# Mutations in a minibinder against ribosomal protein bL9

The target was large ribosomal subunit protein bL9 from Actinomycetota.

Target sequence: MKVILASDVDKLGQRGEVVTVADGYARNYLVPKGLALMTSKGSLRQAEQMRRAREQQERRRKSEAAAKVSLLGSQAVYISARAGEGGRLFGSVTKADVARAIEEQIGEAIDRQHVRLDDPIRSLGVHSVEIHLHEEVNALVNVEVIAYEGD

Starting minibinder: SEAAHNYTIAKYLMKLYPRGKRAVKWLRKLRKQYRKVGRAGPGRRKRLARKFGRIFSKLRRLILAIAAAQ

Folding the sequences together gives this model.
């Protein structure tokens, strides 16, 4: 039996796809649960509309991510930190510090968990930091750590 | 303090990029406001620090715009 998925269903397909399944699976599980629709002219038009809407949304999300990659790559982010001899920081620069600096200086809100920083930054200078923006879309931000000039 | 860190950044940026009269004027405003924050008692410091932050943001945007024009 062919049915139209009304939602993404793991290992079966995405919303708007037409898939072939066992009749009992469709009639006793997918359709009653609202996960699929029985095929008809109206159901096929609805499936096409849902598929096109999903494709349009995904293209927009990819375009937005690409714009963020360009924005983040075009500006350095500056962080002031206390340092000793040889440019070693007394503390460190963390994911949270990087995310906050990006939002304050570039205007892009970034979840700290999406900042790829395996070890905190412990030295002055320029550090290339990867930011996860979308599935398979990452940006590089130059983070320049400068010596704090206290009062 | 956040104001002290941002003042450090502002001075650093002014060294890196060509200065215009407008950027120098905004740096003077920032320095004046920085001193006000440093002199303030606890009741006023938060308000004065917010004003400092606004002046800092304006100066940073101006410096980056000058840098982009090169």
């Amino acid at each position: 039996m062919k049915v139209i998925l009304a939602s993404d269903v793991d290992k079966l397909g995405q919303r708007g796809e037409v898939v072939t399944v066992a009749d009992g699976y469709a009639r006793n599980y997918l359709v009653p649960k609202g996960l699929a629709l029985m095929t008809s002219k109206g159901s096929l038009r609805q499936a096409e509309q849902m598929r096109r809407a999903r494709e349009q949304q995904e293209r927009r999300r990819k375009s937005e991510a690409a714009a963020k990659v360009s924005l983040l790559g075009s500006q350095a982010v500056y962080i002031s930190a206390r340092a000793g001899e040889g440019g070693r920081l007394f503390g460190s620069v963390t994911k949270a510090d990087v995310a906050r600096a990006i939002e304050e200086q570039i205007g892009e809100a970034i979840d700290r968990q999406h900042v790829r920083l395996d070890d905190p930054i412990r030295s002055l200078g320029v550090h290339s930091v990867e930011i996860h923006l979308h599935e398979e879309v990452n940006a590089l931000v130059n983070v320049e750590v400068i010596a704090y000039e206290g009062d | 303090s956040e104001a002290a860190h941002n003042y450090t950044i502002a001075k650093y940026l002014m060294k890196l990029y060509p200065r215009g009269k407008r950027a120098v004027k905004w740096l003077r405003k920032l320095r004046k406001q920085y001193r006000k924050v440093g002199r303030a008692g606890p009741g006023r410091r938060k308000r004065l620090a917010r004003k400092f932050g606004r002046i800092f943001s304006k100066l940073r945007r101006l410096i980056l715009a000058i840098a982009a024009a090169q």

All structures and effects described here came from comparing computed predictions, and none was measured.

## Trial 1: E2->R

E2, in the binder's first helix, lay near the like-charged E104 of the target. When E2->R was applied, contact with the target was predicted to strengthen. The arginine formed a salt bridge with E104 and rested against target R100. Turning a repulsion into an attraction apparently outweighed the cost of bringing two arginines together. This variant became the template, the best design so far, on which further mutations were made and judged.

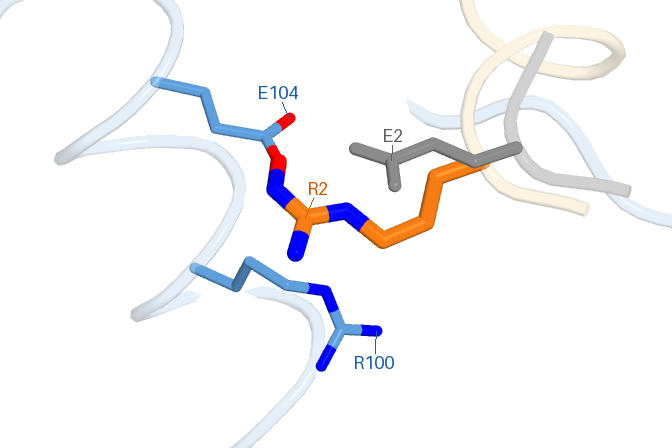
E2->R beside target R100 and E104, with the old side chain gray, the new one orange and the target's residues blue. Here and below, any dashes link polar atoms that lie close in one sampled model; the text goes by what most predictions agree on, which may be fewer bonds.

## Trial 2: T8->I and R60->V

Binder T8 lay against target S80 and Y148. R60, in the binder's third helix, leaned on target Q105 and hydrogen-bonded to Q75 and the backbone of A76 and Q105. In the prediction, T8->I with R60->V neither helped nor hurt binding appreciably.

I8 retained only Y148, and V60 only the packing against Q105. Binder F56 gained contact with Q105, while binder Y12 stopped packing against target E144. The arginine's hydrogen bonds may have been worth little, although opposing effects could have cancelled. The template was kept.

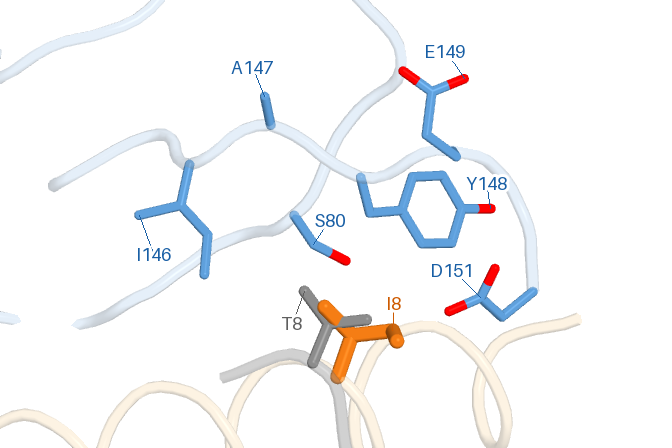
T8->I among target residues including S80, Y148 and E149.

## Trial 3: Y12->I

Y12, on the binder's first helix, sat against the target strand residues Y78, E144 and I146 and hydrogen-bonded to E144. In terms of predicted binding, Y12->I was a large step backward from the template. The variant could not be placed reliably on the target and was dropped. Isoleucine has neither the reach of an aromatic ring nor a hydroxyl, so it probably gave up both the broad packing and the polar link.

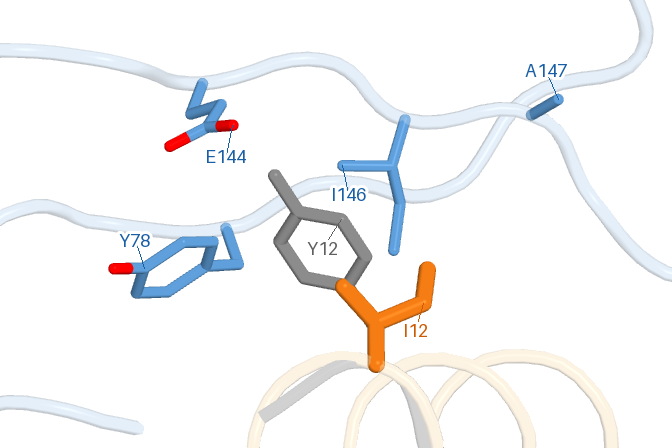
Y12->I laid onto the template's pose, with target Y78, E144, I146 and A147.

## Trial 4: I9->L

Binder I9, a helical turn before Y12, covered Y78, I79 and S80 of a target strand. Predicted affinity for the I9->L variant fell sharply. No dependable bound arrangement emerged, and isoleucine stayed. The two residues match in size and are both hydrophobic, but leucine branches one carbon farther from the backbone. The result therefore suggested that this site was sensitive to side-chain shape.

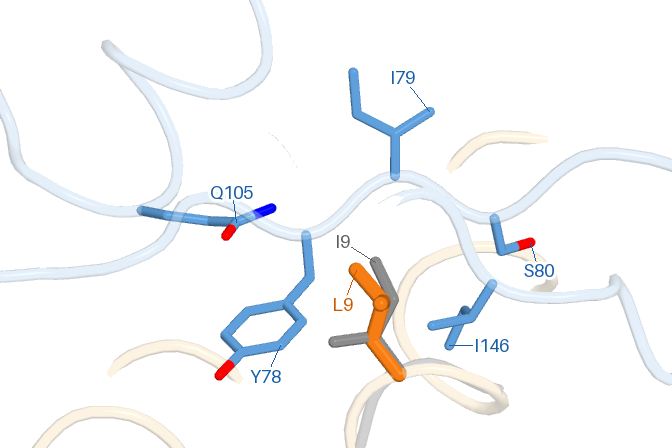
I9->L superimposed on the template's pose, with target Y78, I79, S80, Q105 and I146.

## Trial 5: H5->L

H5, in the binder's first helix, touched target S80 and Y148 and hydrogen-bonded to both the side chain and the backbone of S80. In the H5->L variant, the binder's modelled hold on the target was far weaker, and the mutation was discarded. Its position on the target was uncertain, leaving no contacts to explain the loss. A forked, wholly nonpolar side chain may have fitted poorly beside the polar groups of S80.

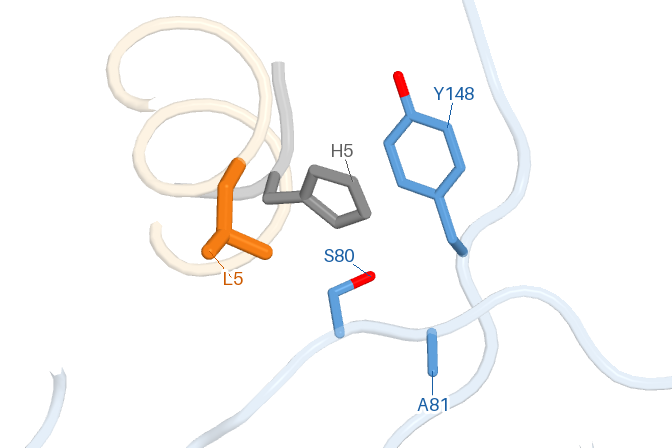
H5->L next to target S80, A81 and Y148.

## Trial 6: L64->N

L64, in the binder's third helix, only grazed Q75 in a target loop. With L64->N in place, contact with the target was expected to strengthen. The asparagine settled against Q75 and hydrogen-bonded to it and to the backbone of target Q105. An amide can both donate and accept hydrogen bonds, which probably suited this polar patch better than a hydrocarbon did.

Nearby, binder F56 met Q105. Binder R60 reached target Y78 and traded its bonds to Q75 and the Q105 backbone for one to the Q105 side chain. The variant became the template.

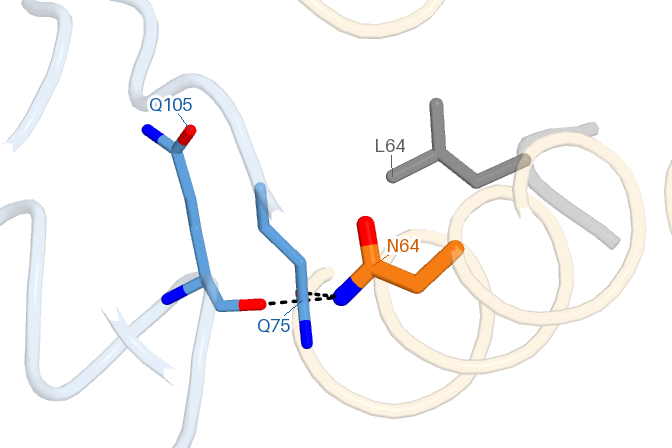
L64->N with target Q75 and Q105.

## Trial 7: L16->K and R60->M

L16, in the binder's first helix, had no lasting contact with the target. Binder R60 touched target Y78 and Q105 and hydrogen-bonded to Q105 and the A76 backbone. Binding was computed for L16->K with R60->M, and the pair helped.

K16 formed a salt bridge with target E144. M60 lay against Q105 without hydrogen bonds, and binder T8 lost a contact with target E149. The new charge pair was a plausible contributor, as was methionine's flexible nonpolar chain, but neither mutation was tested alone. Both entered the template.

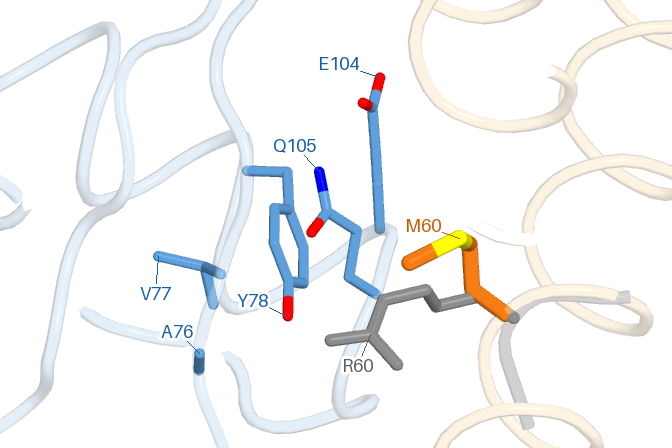
R60->M with target A76, V77, Y78, E104 and Q105.

## Trial 8: L13->Y

L13, in the binder's first helix, rested on target Y78. For predicted binding, L13->Y was a step backward from the template. The tyrosine still met Y78, and binder R61 gained contact with target I106, so the contacts did not explain the decline. The larger, stiffer ring may have been harder to accommodate. Leucine was retained.

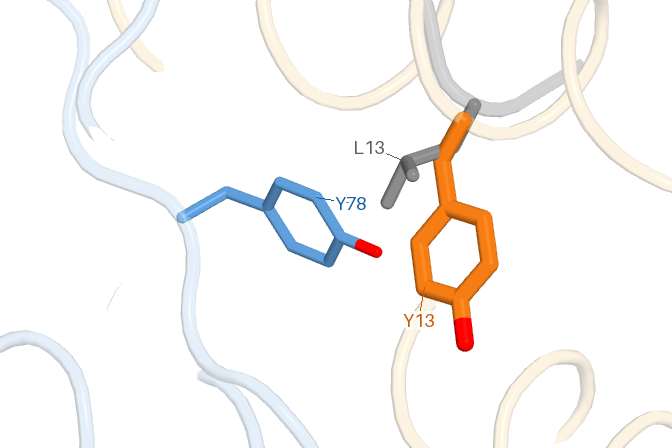
L13->Y beside target Y78.

## Trial 9: H5->E

Binder H5 still hydrogen-bonded to target S80 and lay against S80 and Y148. Predicted affinity for the H5->E variant stayed about the same. Glutamate kept a backbone hydrogen bond with S80 but lost the packing, and binder I9 also drew away from S80. The histidine ring thus appeared dispensable despite its contacts. The template did not change.

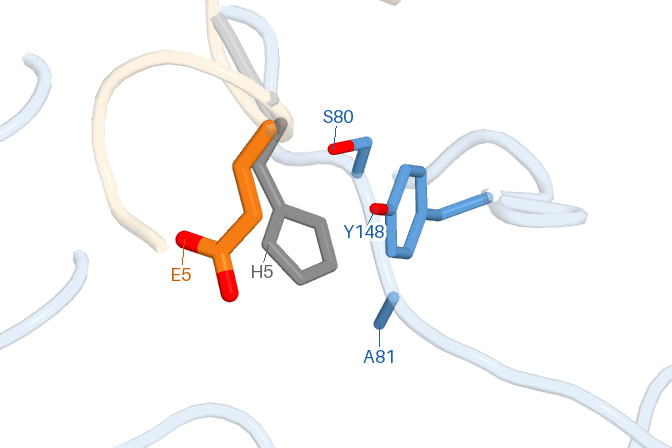
H5->E near target S80, A81 and Y148.

## Trial 10: H5->D

H5->D put a shorter acid in place of the binder histidine that met target S80 and Y148. In this variant, the binder's computed hold on the target was essentially unchanged. Aspartate touched S80 and formed a salt bridge with target R82, which may have offset the loss of the hydrogen bonds and the Y148 contact. The template kept histidine.

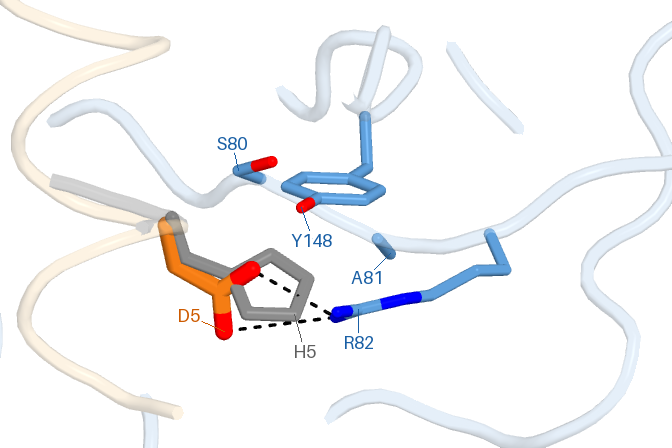
H5->D with target S80, A81, R82 and Y148.

## Trial 11: I9->K and K16->M

Binder I9 covered target Y78, I79 and S80, and binder K16 paired with target E144. When I9->K and K16->M were applied, contact with the target was predicted to weaken greatly. No trustworthy complex was obtained, and neither mutation was kept. Lysine brought a charge to a closely packed site, while methionine could not sustain a salt bridge. Either might have been costly, and this trial could not separate them.

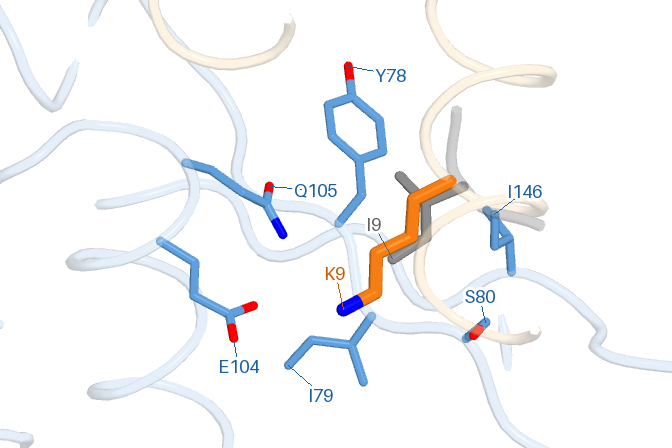
I9->K among target residues including Y78, I79, S80 and I146.

## Trial 12: H5->M

H5->M set an unbranched, nonpolar chain where binder H5 had engaged target S80 and Y148. The mutation made little difference to modelled binding and was not adopted. Methionine preserved a backbone hydrogen bond with S80 and the contact with Y148, although binder I9 no longer reached S80. Hydrophobicity alone therefore seemed unlikely to explain the leucine result. Methionine's flexibility may have allowed a fit that leucine could not achieve.

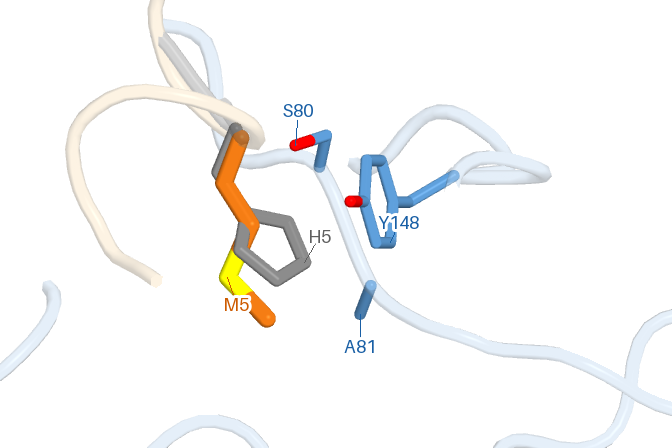
H5->M alongside target S80, A81 and Y148.

## Trial 13: H5->T and F56->K

Binder H5 adjoined target S80 and Y148, while F56, in the binder's third helix, leaned on Q105 in a target helix. In terms of expected binding, H5->T with F56->K fell far behind the template, which was retained. The binder found no well-defined position on the target. Threonine's branch near the backbone might have disturbed the first helix, or lysine might have replaced the aromatic packing poorly, but the loss could not be assigned to either.

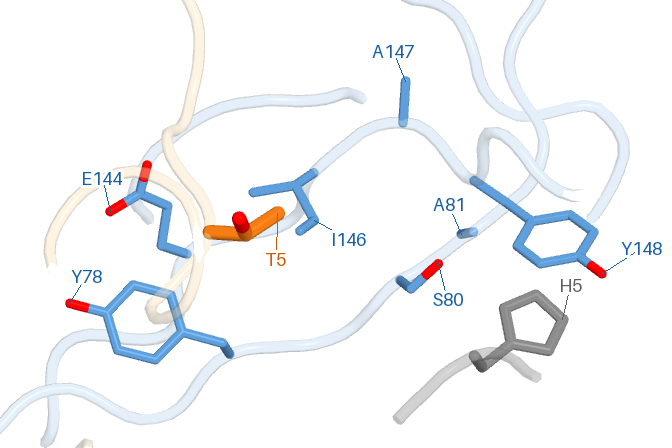
H5->T overlaid on the template's pose, with target residues including Y78, S80, A81 and Y148.

## Trial 14: H5->Q and F56->Y

H5->Q and F56->Y altered the same binder positions, the first facing target S80 and Y148 and the second target Q105. Predicted affinity remained roughly level. Q5 kept a backbone hydrogen bond with S80 and touched Y148. Y56 lay against target E104 and Q105 and hydrogen-bonded to the latter, while binder Y12 lost its packing against target E144. Both replacements seemed to preserve the roles of the originals, with no net benefit from the added contacts. Neither was carried forward.

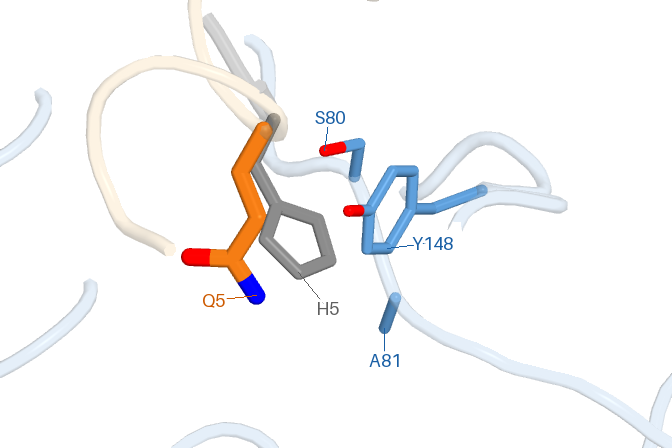
H5->Q facing target S80, A81 and Y148.

## Trial 15: L27->F and L62->I

Neither L27, in the binder's second helix, nor L62, in its third, touched the target consistently. In the variant with L27->F and L62->I, the binder's predicted hold on the target was stronger.

The new side chains also stayed out of the interface, but Y17, in a binder loop, gained a hydrogen bond to target Y78. Altered packing within the binder may have adjusted how its surface was presented. That explanation was indirect, and neither mutation could be credited separately. Both joined the template.

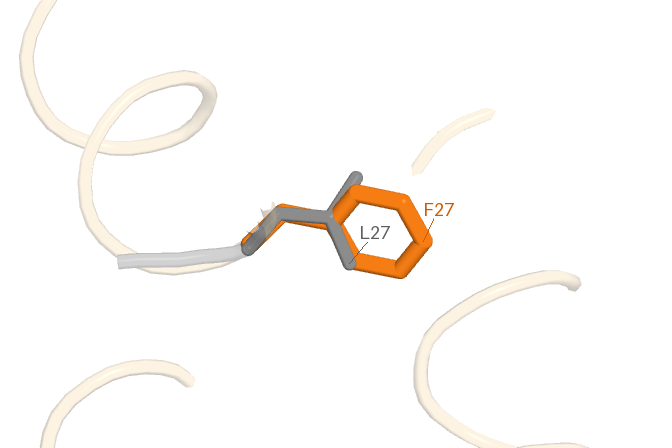
L27->F, with no target residue near enough to be drawn.

## Trial 16: H5->Y

In the new template, binder H5 retained its hydrogen bonds to target S80 and its packing against S80 and Y148. With H5->Y, contact with the target was expected to persist much as before. Tyrosine touched both residues, kept a backbone hydrogen bond with S80 and added a bond to target R82. Binder I9 lost its contact with S80, so gains and losses may have balanced. Histidine remained.

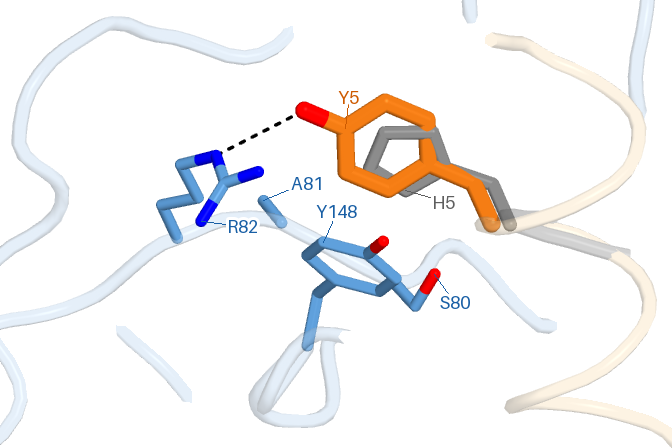
H5->Y beside target S80, A81, R82 and Y148.

## Trial 17: A4->M and I9->W

On the binder's first helix, A4 touched target Y148, and I9 lay over target Y78, I79 and S80. Binding was modelled for A4->M with I9->W, and the pair hurt it severely. The variant had no convincing placement and was set aside. Both mutations enlarged side chains that already met the target, so crowding at either site could have pushed the helix away.

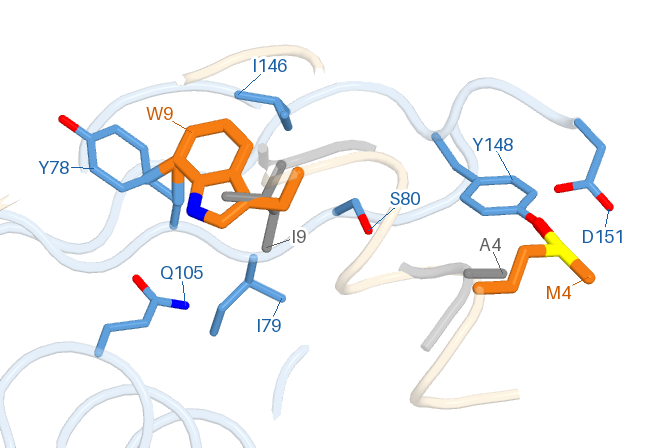
I9->W and A4->M with target residues including Y78, I79, S80 and Y148.

## Trial 18: I9->K

I9->K alone replaced the binder isoleucine over target Y78, I79 and S80, this time leaving binder K16 intact. In terms of predicted binding, it was a large step down from the template and was not kept.

Lysine still touched Y78 and I79, but neither it nor binder H5 packed against S80. Its slender, charged chain probably could not reproduce isoleucine's compact fit, in line with the sensitivity to shape suggested by leucine. This mutation would have been enough to explain the loss in trial 11, although the effect of K16->M remained unknown.

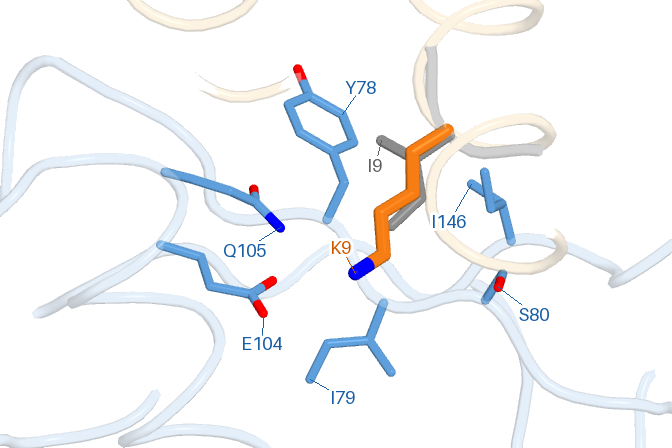
I9->K with target Y78, I79, S80, E104, Q105 and I146.

## The final design

The best design was the template from trial 15, carrying E2->R, L16->K, L27->F, R60->M, L62->I and L64->N. Its predicted binding was far better than that of the starting minibinder, and its interface was modelled with confidence.

Final sequence: SRAAHNYTIAKYLMKKYPRGKRAVKWFRKLRKQYRKVGRAGPGRRKRLARKFGRIFSKLMRIINAIAAAQ

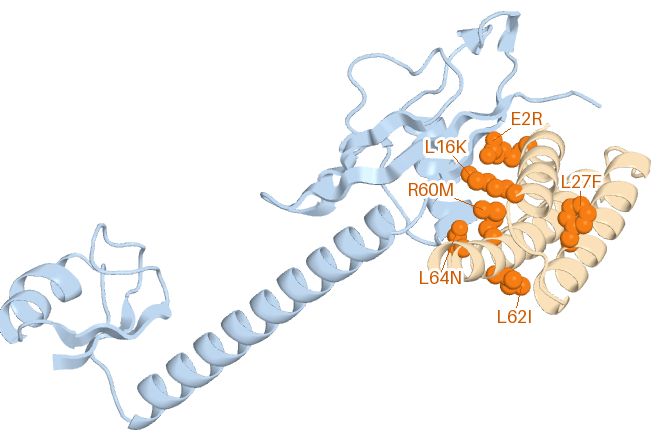
The whole final complex, with the target pale blue, the binder pale orange and the side chains that differ from the start as orange spheres.

## What the predictions favored

The predictions favored a first helix fitted closely to the target strands around Y78, S80, E144 and I146. Binder I9 and Y12 appeared to carry this interface, the first through a compact, branched hydrophobic shape and the second through a ring with a hydrogen-bonding hydroxyl. Leucine or lysine at position 9 and isoleucine at 12 were strongly disfavored, as was enlarging positions 4 and 9 together. At position 13, leucine was preferred to tyrosine.

Binder position 5 was more permissive. Glutamate, aspartate, methionine and tyrosine all roughly matched histidine, as did glutamine paired with Y56. The choices to avoid were leucine, and threonine combined with K56.

Around this center, the predictions favored complementary charges and polar groups: arginine at binder position 2 opposite target E104, and asparagine at 64 beside target Q75 and Q105. Binder K16, facing target E144, was favored jointly with binder M60, which lay against target Q105. Away from the interface, the binder pair F27 and I62 was also preferred, perhaps because it helped to position the residues that met the target.